A binder for this site on a Leptospira PF04365 family protein had to reconcile two kinds of chemistry. The target's strands exposed aliphatic and aromatic side chains suited to burial, while the helices and loops around them carried histidines and charges of both signs, which are costly to remove from water without a polar partner. All structures and effects on binding described here were computed, not measured, and may be mistaken.

Target sequence: MNLLEDVFKRNIRITLERRRHFEEDHPEMFGQDEKIAECLSQPDQVRISKADSSVELFYKLFEATPVGRKYLCAVIKNRGEDLFLVTAYFTDKVKEGVVLYG

Starting nanobody (VHH) sequence: QVQLVESGGGSVQAGGSLRLSCAASGSIFSFLHIGWYRQAPGKQRELVAAIIIGGIEYYADFVKGRFTISRDNAKNTVYLQMNSLKPEDTAVYYCKADTWSDSNPDEVYDYWGQGTQVTVSS

Co-folded model of the target and the binder:
């Protein structure tokens, strides 16, 4: 699957190369494609990064993951007509940012 | 086109500290993920800490609380402050950056440094 629809009805590109990279960086993300899709389509909240206004952070809390009860954070780069998933990982913390949703 | 040069490794007694530096040479106009991996003999390379685009700091569970990653944008350098070192931290530490082409975001480039040895004796 190379495109996922987010909560704003925007298409988010996910390439095999980006998937390989974040699975290498975050091995606990192997096999978690369904959670990524759910996080994009039904997030608890979406924030805009204070450091880079073109970066959007999608968060969803999952009660059960390979590493326990964690937020999934999906990091999206918004280039206007081209939005793509940079990385995804599990975390205990929600990063500060301007709330866009939730 | 981009070279990463690690420095700051060495030998230290358990409980000591080291600060690793990763200086990027060449043009880096954007990066998606930059950080530190380590590899001990006979083990798989593992992520230690990273700065992700958007200013997000990530730490592996096993080093959280002891290590701090930071960046000096003016010097195009990323640092890893390693405190309370344990013999288990002995490894070659590698800097890695992945970037993307501004003209084609599907083109992702990985750059690795040559590594710097960290040895923690008990």
């Amino acid at each position: 699957m190379n495109l996922l629809e987010d909560v704003f009805k925007r298409n988010i590109r996910i390439t095999l190369e980006r998937r390989r990279h974040f699975e290498e960086d975050h091995p606990e993300m192997f096999g978690q494609d369904e959670k990524i899709a759910e996080c994009l389509s039904q997030p608890d909240q979406v924030r805009i990064s204070k450091a880079d206004s073109s970066v959007e952070l999608f968060y969803k809390l999952f009660e059960a993951t390979p590493v326990g009860r964690k937020y999934l954070c999906a990091v999206i780069k918004n280039r206007g007509e081209d939005l793509f998933l940079v990385t995804a990982y599990f975390t205990d913390k929600v990063k500060e940012g301007v709330v866009l949703y939730g | 086109q981009v070279q990463l040069v690690e420095s700051g490794g060495g030998s230290v007694q358990a409980g000591g500290s080291l600060r690793l530096s990763c200086a990027a040479s060449g043009s880096i106009f954007s990066f998606l993920h930059i950080g530190w991996y380590r590899q001990a003999p006979g083990k798989q390379r593992e992520l230690v800490a990273a700065i992700i685009i958007g200013g997000i700091e990530y730490y592996a569970d096993f080093v959280k609380g002891r290590f701090t990653i930071s960046r000096d944008n003016a010097k195009n350098t990323v640092y890893l402050q390693m405190n309370s070192l344990k013999p288990e931290d002995t490894a070659v530490y590698y800097c890695k950056a992945d970037t993307w082409s501004d003209s084609n975001p599907d083109e992702v480039y990985d750059y690795w440094g040559q590594g710097t040895q960290v040895t923690v004796s008990s």

Residues were numbered sequentially along each chain, without an antibody numbering scheme. In the starting model, the binder's CDR2 laid I52, I53, I56 and Y58 against the target's strands. CDR3 reached target R13, H21, K77, R79 and F84, while the binder's H33, Y37, L47 and K96 gathered around target D25. Each design was made from, and compared with, the best one so far, called the reference.

## Design 1: I52→M

The CDR2 substitution I52→M was predicted to weaken binding. Isoleucine had packed against target T87 and Y89, whereas the methionine variant could not be placed with confidence. A longer, more flexible chain may have fitted this surface less well than a compact, branched one.

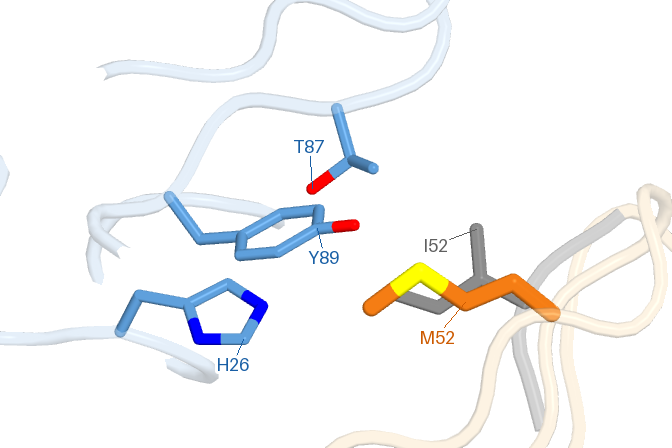
I52→M overlaid on the reference pose near target H26, T87 and Y89, with the old side chain in gray, the new one in orange and target residues in blue. These views use one predicted model apiece and draw its polar contacts as dashes; the description keeps to bonds found in a majority of the models.

## Design 2: Y58→T

Predicted affinity fell with Y58→T, also in CDR2. The tyrosine had rested against target H26 and Y89, and no reliable binding arrangement emerged without it. Threonine retained a hydroxyl group but was probably too short to reach both rings.

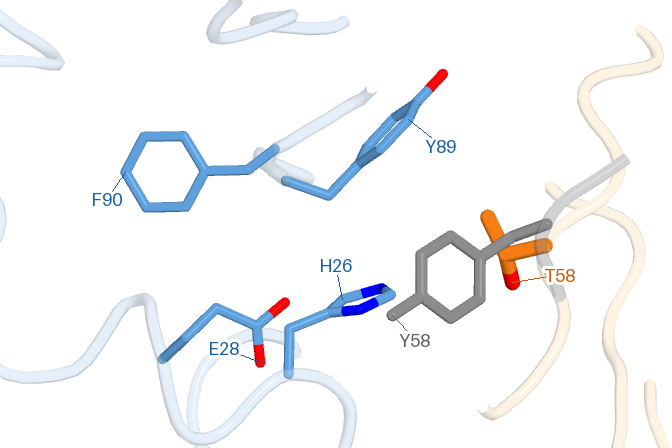
Y58→T with target H26, E28, Y89 and F90.

## Design 3: D102→E

With D102→E in CDR3, the nanobody was predicted to bind more weakly. D102 had formed a backbone hydrogen bond with target R79, but the variant's position on the target was uncertain. Since glutamate preserved the charge, an acid at this position was apparently not sufficient.

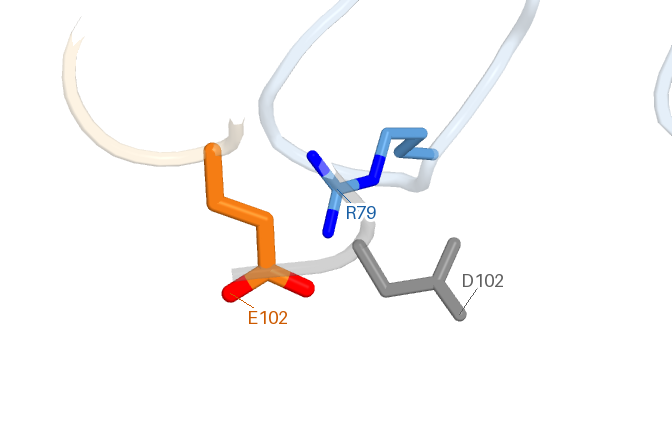
D102→E superimposed on the reference pose beside target R79.

## Design 4: I56→Y

The modelled interface deteriorated with I56→Y in CDR2. Isoleucine had made an aliphatic contact with target L57. The larger, flat tyrosine may have been hard to accommodate there, although the new model was too uncertain to establish a clash.

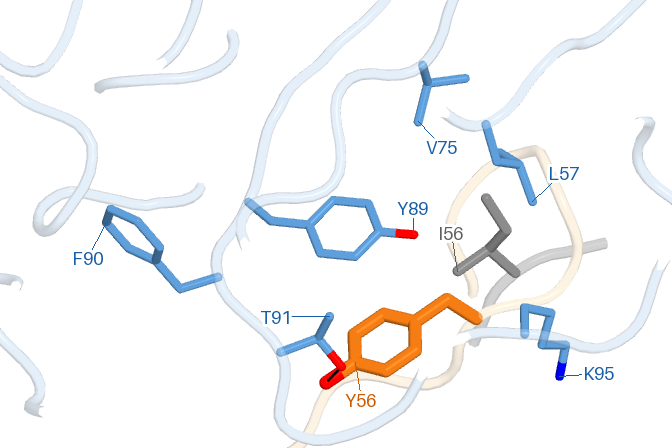
I56→Y among target L57, V75, Y89 and K95.

## Design 5: D110→N

D110→N, late in CDR3, lowered predicted affinity. The aspartate had been hydrogen-bonded to target H21, and the variant had no dependable pose. A neutral amide may have been a poorer partner for histidine than the similarly sized carboxylate.

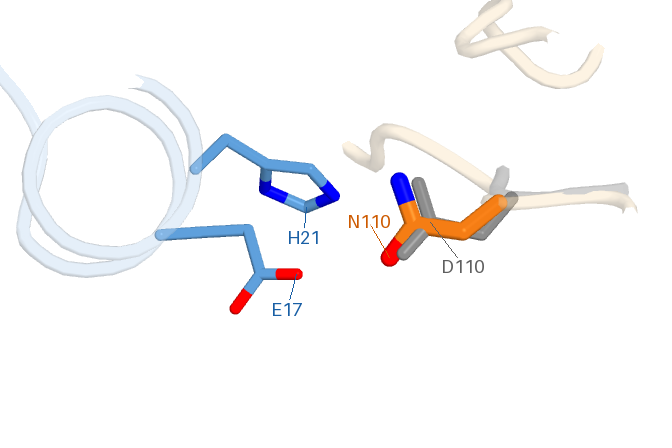
D110→N overlaid on the reference pose with target E17 and H21.

## Design 6: D102→S

The CDR3 substitution D102→S was predicted to weaken binding. Serine could in principle have kept the backbone hydrogen bond with target R79, but the complex was too poorly defined to tell. That contact alone did not explain the loss.

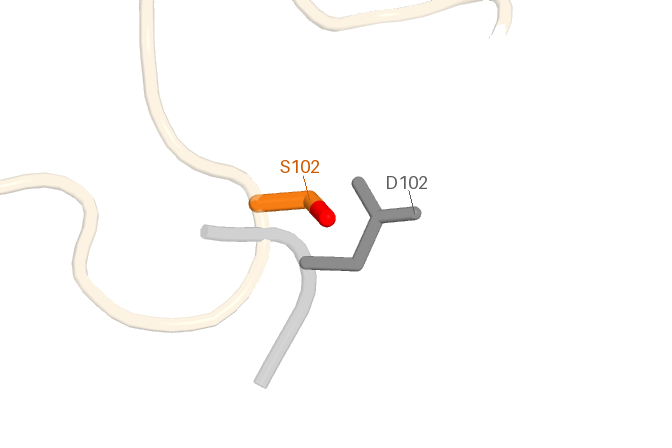
D102→S, with no target residue near enough to be drawn.

## Design 7: G54→A

Adding a methyl group to CDR2 through G54→A made predicted affinity fall. The glycine backbone had bonded to target S49, while the alanine variant lacked a convincing placement. The loop may have needed the close approach or unusual backbone angles that glycine allows.

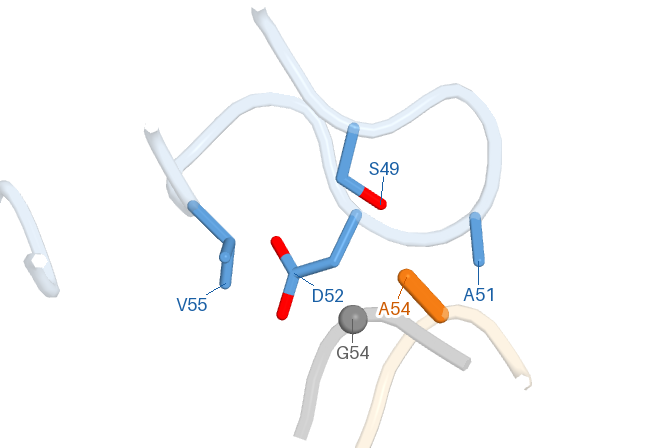
G54→A laid onto the reference pose near target S49, A51, D52 and V55.

## Design 8: D102→Y

The design carrying D102→Y was predicted to bind more weakly. No trustworthy contacts emerged to replace the backbone bond between this CDR3 position and target R79. Tyrosine can stack against arginine, but nothing indicated such a benefit here.

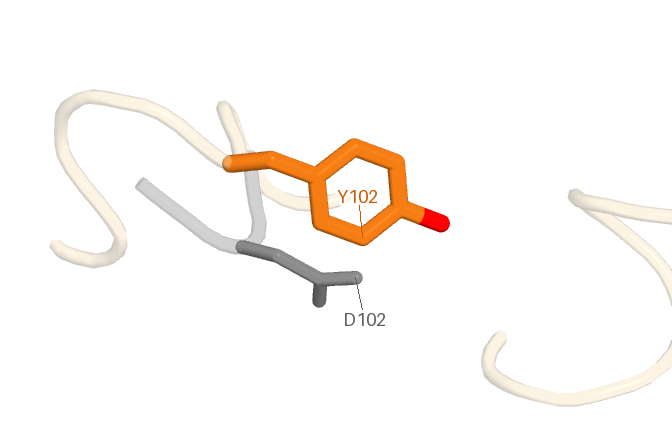
D102→Y on the reference pose, with no target residue within drawing range.

## Design 9: D102→N

Predicted affinity fell with D102→N. Asparagine nearly matched aspartate in shape, yet the pose became uncertain, and with it the backbone bond to target R79. Together with glutamate, serine and tyrosine, this suggested that the starting loop depended on both the charge and the geometry of aspartate.

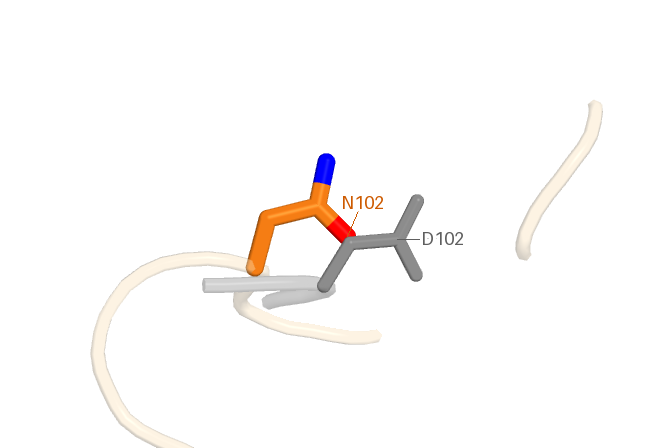
D102→N superimposed on the reference pose, with no target residue close enough to show.

## Design 10: D110→G

Removing a CDR3 side chain through D110→G was predicted to weaken binding. The carboxylate that had bonded to target H21 was gone, and the nanobody could not be positioned reliably. Glycine may also have loosened the base of the loop.

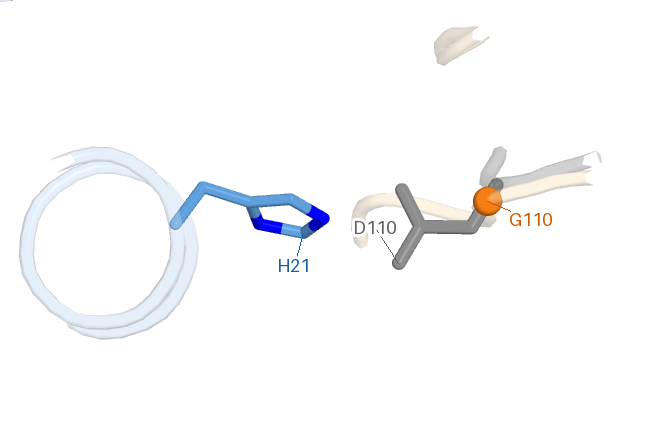
D110→G overlaid on the reference pose beside target H21.

## Design 11: D110→S

The modelled interface deteriorated with D110→S. A hydroxyl can bond to histidine, but no well-defined complex showed serine taking over the contact with target H21. Asparagine, glycine and serine all removed the negative charge, making this a plausible common cause. The starting sequence remained the reference.

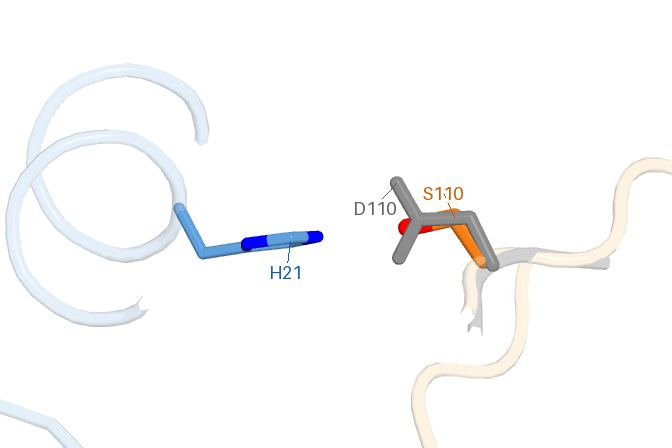
D110→S laid onto the reference pose with target H21.

## Design 12: P105→S

P105→S in CDR3 was predicted to strengthen binding, and this design became the reference. Proline had packed against target R79 and F84, whereas serine only grazed R79, so the local contacts did not account for the gain.

Elsewhere, binder Y37 gained packing against target D25, I53 against target K77, and I56 against target K95. Binder H33 stopped packing on target D25, I52 lost target Y89, and K96 lost its salt bridge to D25. Proline restricts the backbone, and releasing that restraint may have let the whole nanobody settle differently.

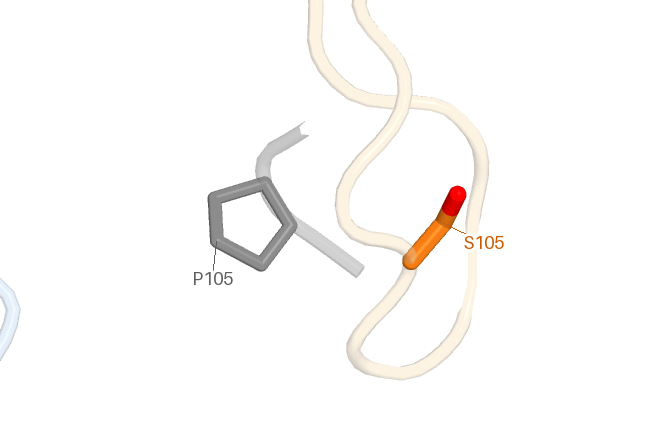
P105→S with the earlier binder laid onto the new pose and no target residue near enough to be drawn.

## Design 13: H33→E

Predicted affinity fell sharply when H33→E was made in CDR1 of the new reference. The histidine had packed against target H21, and the glutamate variant had no credible pose. In this background, losing the ring and bringing an acid near target D25 may have cost more than any new bond could repay.

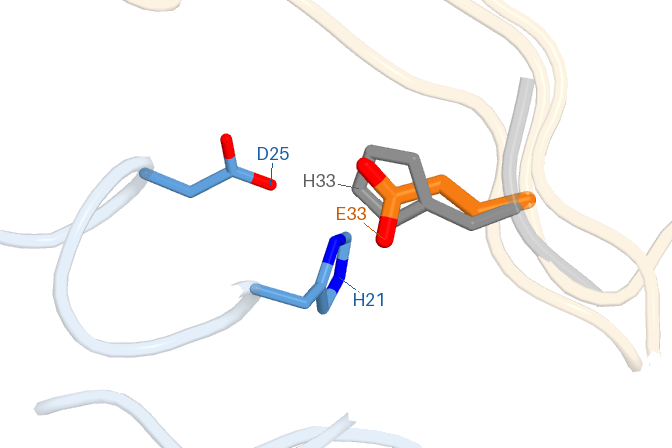
H33→E overlaid on the reference pose with target H21 and D25.

## Design 14: G54→Q

With G54→Q in CDR2, the design was predicted to bind far more weakly. The backbone hydrogen bond to target S49 could no longer be confirmed, because the binding arrangement was unresolved. As with alanine, the result suggested that this turn had little tolerance for a side chain.

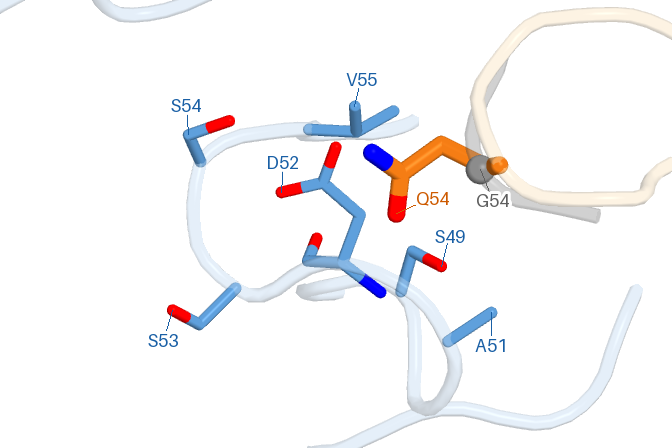
G54→Q superimposed on the reference pose near target S49, A51, D52 and V55.

## Design 15: I53→L

The CDR2 substitution I53→L was predicted to weaken binding. Isoleucine had touched target V55, K77 and V86; leucine kept V55 and K77 but lost V86. Because these side chains are isomers, the difference probably lay in the position of the branch and how it filled the surface between the valines.

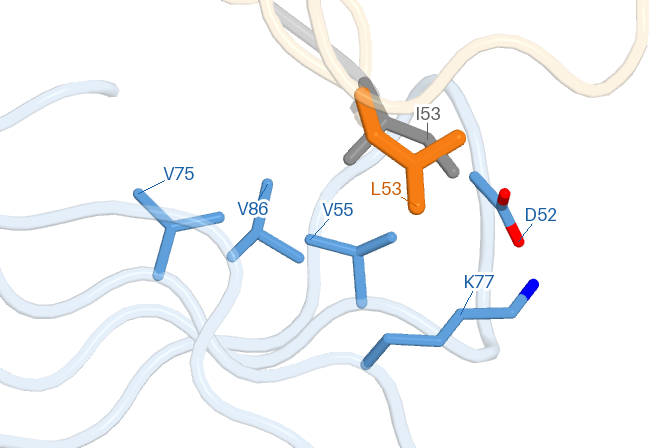
I53→L among target V55, V75, K77 and V86.

## Design 16: G55→Y

The modelled interface deteriorated with G55→Y in CDR2. Glycine had made a backbone hydrogen bond with target K95. Tyrosine instead packed against target K50 and A51 and bonded to the backbone of E96, and the nanobody shifted.

Binder I52 exchanged target T87 for Y89, Y58 gained a hydrogen bond to target E28, and binder K96 regained its salt bridge with target D25. However, binder I53 lost target K77 and V86. The new contacts apparently did not compensate for the disturbed packing on the strands.

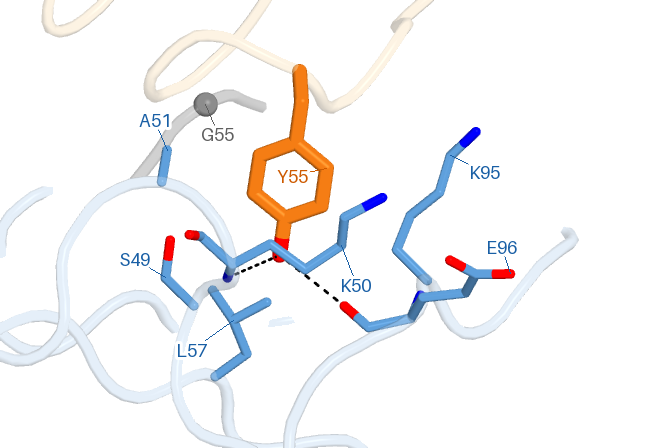
G55→Y with target K50, A51, K95 and E96.

## Design 17: Y109→D

Predicted affinity rose greatly with Y109→D in CDR3, and the substitution joined P105→S in the reference. Neither tyrosine nor aspartate made a persistent contact with the target, but binder D106 gained a backbone hydrogen bond with target R13. The effect was therefore probably indirect, through a change in loop shape or longer-range attraction to the target's arginines. The contacts alone did not explain its size.

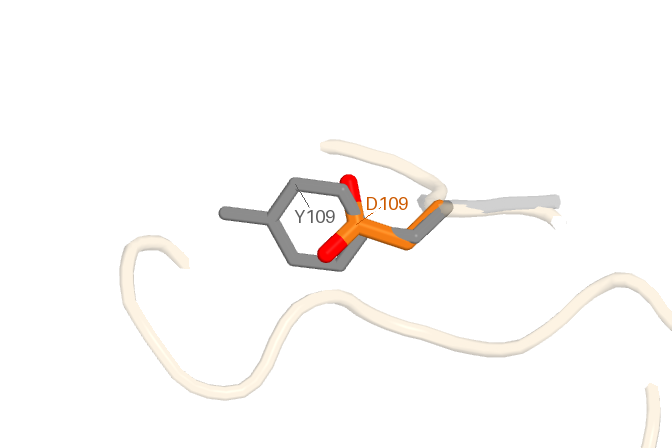
Y109→D, with no target residue close enough to appear.

## Design 18: H33→E

Made in the P105→S/Y109→D background, H33→E was predicted to strengthen binding and was carried forward. Here the CDR1 histidine had packed against target H21 and hydrogen-bonded to D25. Glutamate formed a hydrogen bond with H21, which may have outweighed its proximity to the like charge of D25.

The same substitution had sharply lowered predicted affinity in design 13, and the backgrounds differed only by Y109→D. That change may have steadied the complex enough for glutamate to engage H21.

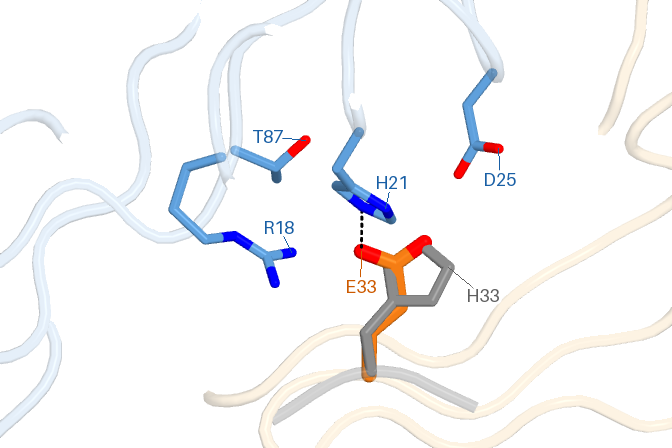
H33→E with target R18, H21, D25 and T87.

## Design 19: D106→F

The CDR3 substitution D106→F was predicted to weaken binding greatly. Aspartate had made a backbone hydrogen bond with target R13 and a salt bridge with R79, despite lying near target D82. Phenylalanine replaced these interactions with packing against target R13, R79, D82 and F84. Binder S103 gained a backbone bond to R79, while binder V108 lost its contact with F84. Nonpolar bulk was apparently a poor exchange for polar pairing in this charged patch.

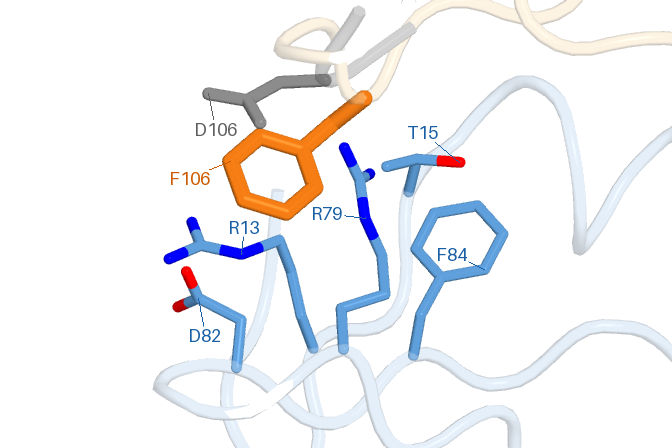
D106→F among target R13, R79, D82 and F84.

## The resulting nanobody and the target's preferences

The best design overall was design 18, which carried H33→E/P105→S/Y109→D. It was predicted to bind far more tightly than the starting nanobody, and its interface was modelled with confidence.

Final sequence: QVQLVESGGGSVQAGGSLRLSCAASGSIFSFLEIGWYRQAPGKQRELVAAIIIGGIEYYADFVKGRFTISRDNAKNTVYLQMNSLKPEDTAVYYCKADTWSDSNSDEVDDYWGQGTQVTVSS

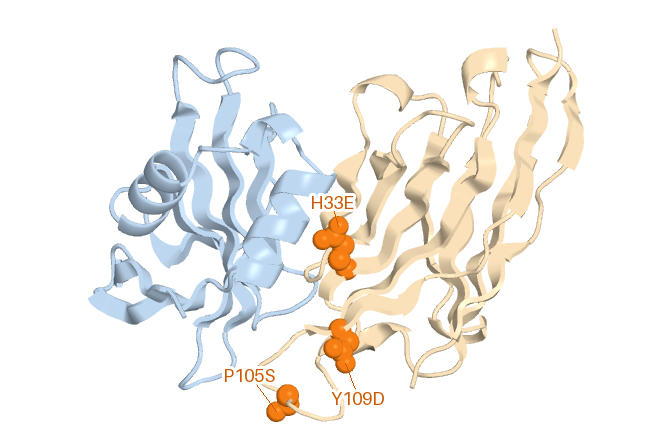
The whole final complex, with the target in pale blue, the binder in pale orange and the side chains of H33→E/P105→S/Y109→D as orange spheres.

On the target's strands, the predictions favored a closely fitted, hydrophobic CDR2. Binder I52 lay against target V75 and T87, I53 against V55, K77 and V86, and I56 against L57, V75 and K95, while the ring of binder Y58 spanned target H26 and Y89. Glycine was preferred at binder positions 54 and 55, where the backbone bonded to target S49 and K95. Binder L32 on target V86, and binder W100 and V108 on target F84, extended the packing, though these were never varied.

Around this core, the predictions favored polar partners: binder D106 for target R13 and R79, and binder E33 for target H21, the latter only with D109 present. Binder D98 paired with target R18 and H21, and framework Y37 and L47 met target D25. Within CDR3, serine at 105 and aspartate at 109 appeared to help mainly indirectly.

The predictions disfavored side chains on the CDR2 glycines, reshaped isoleucines, loss of the ring at 58 and an aromatic group in place of the acid at 106. They also favored keeping binder D102 and D110, although these were tested only in the starting background and made no steady target contact in the final model. As position 33 showed, such a preference could reverse after a change elsewhere in the binder.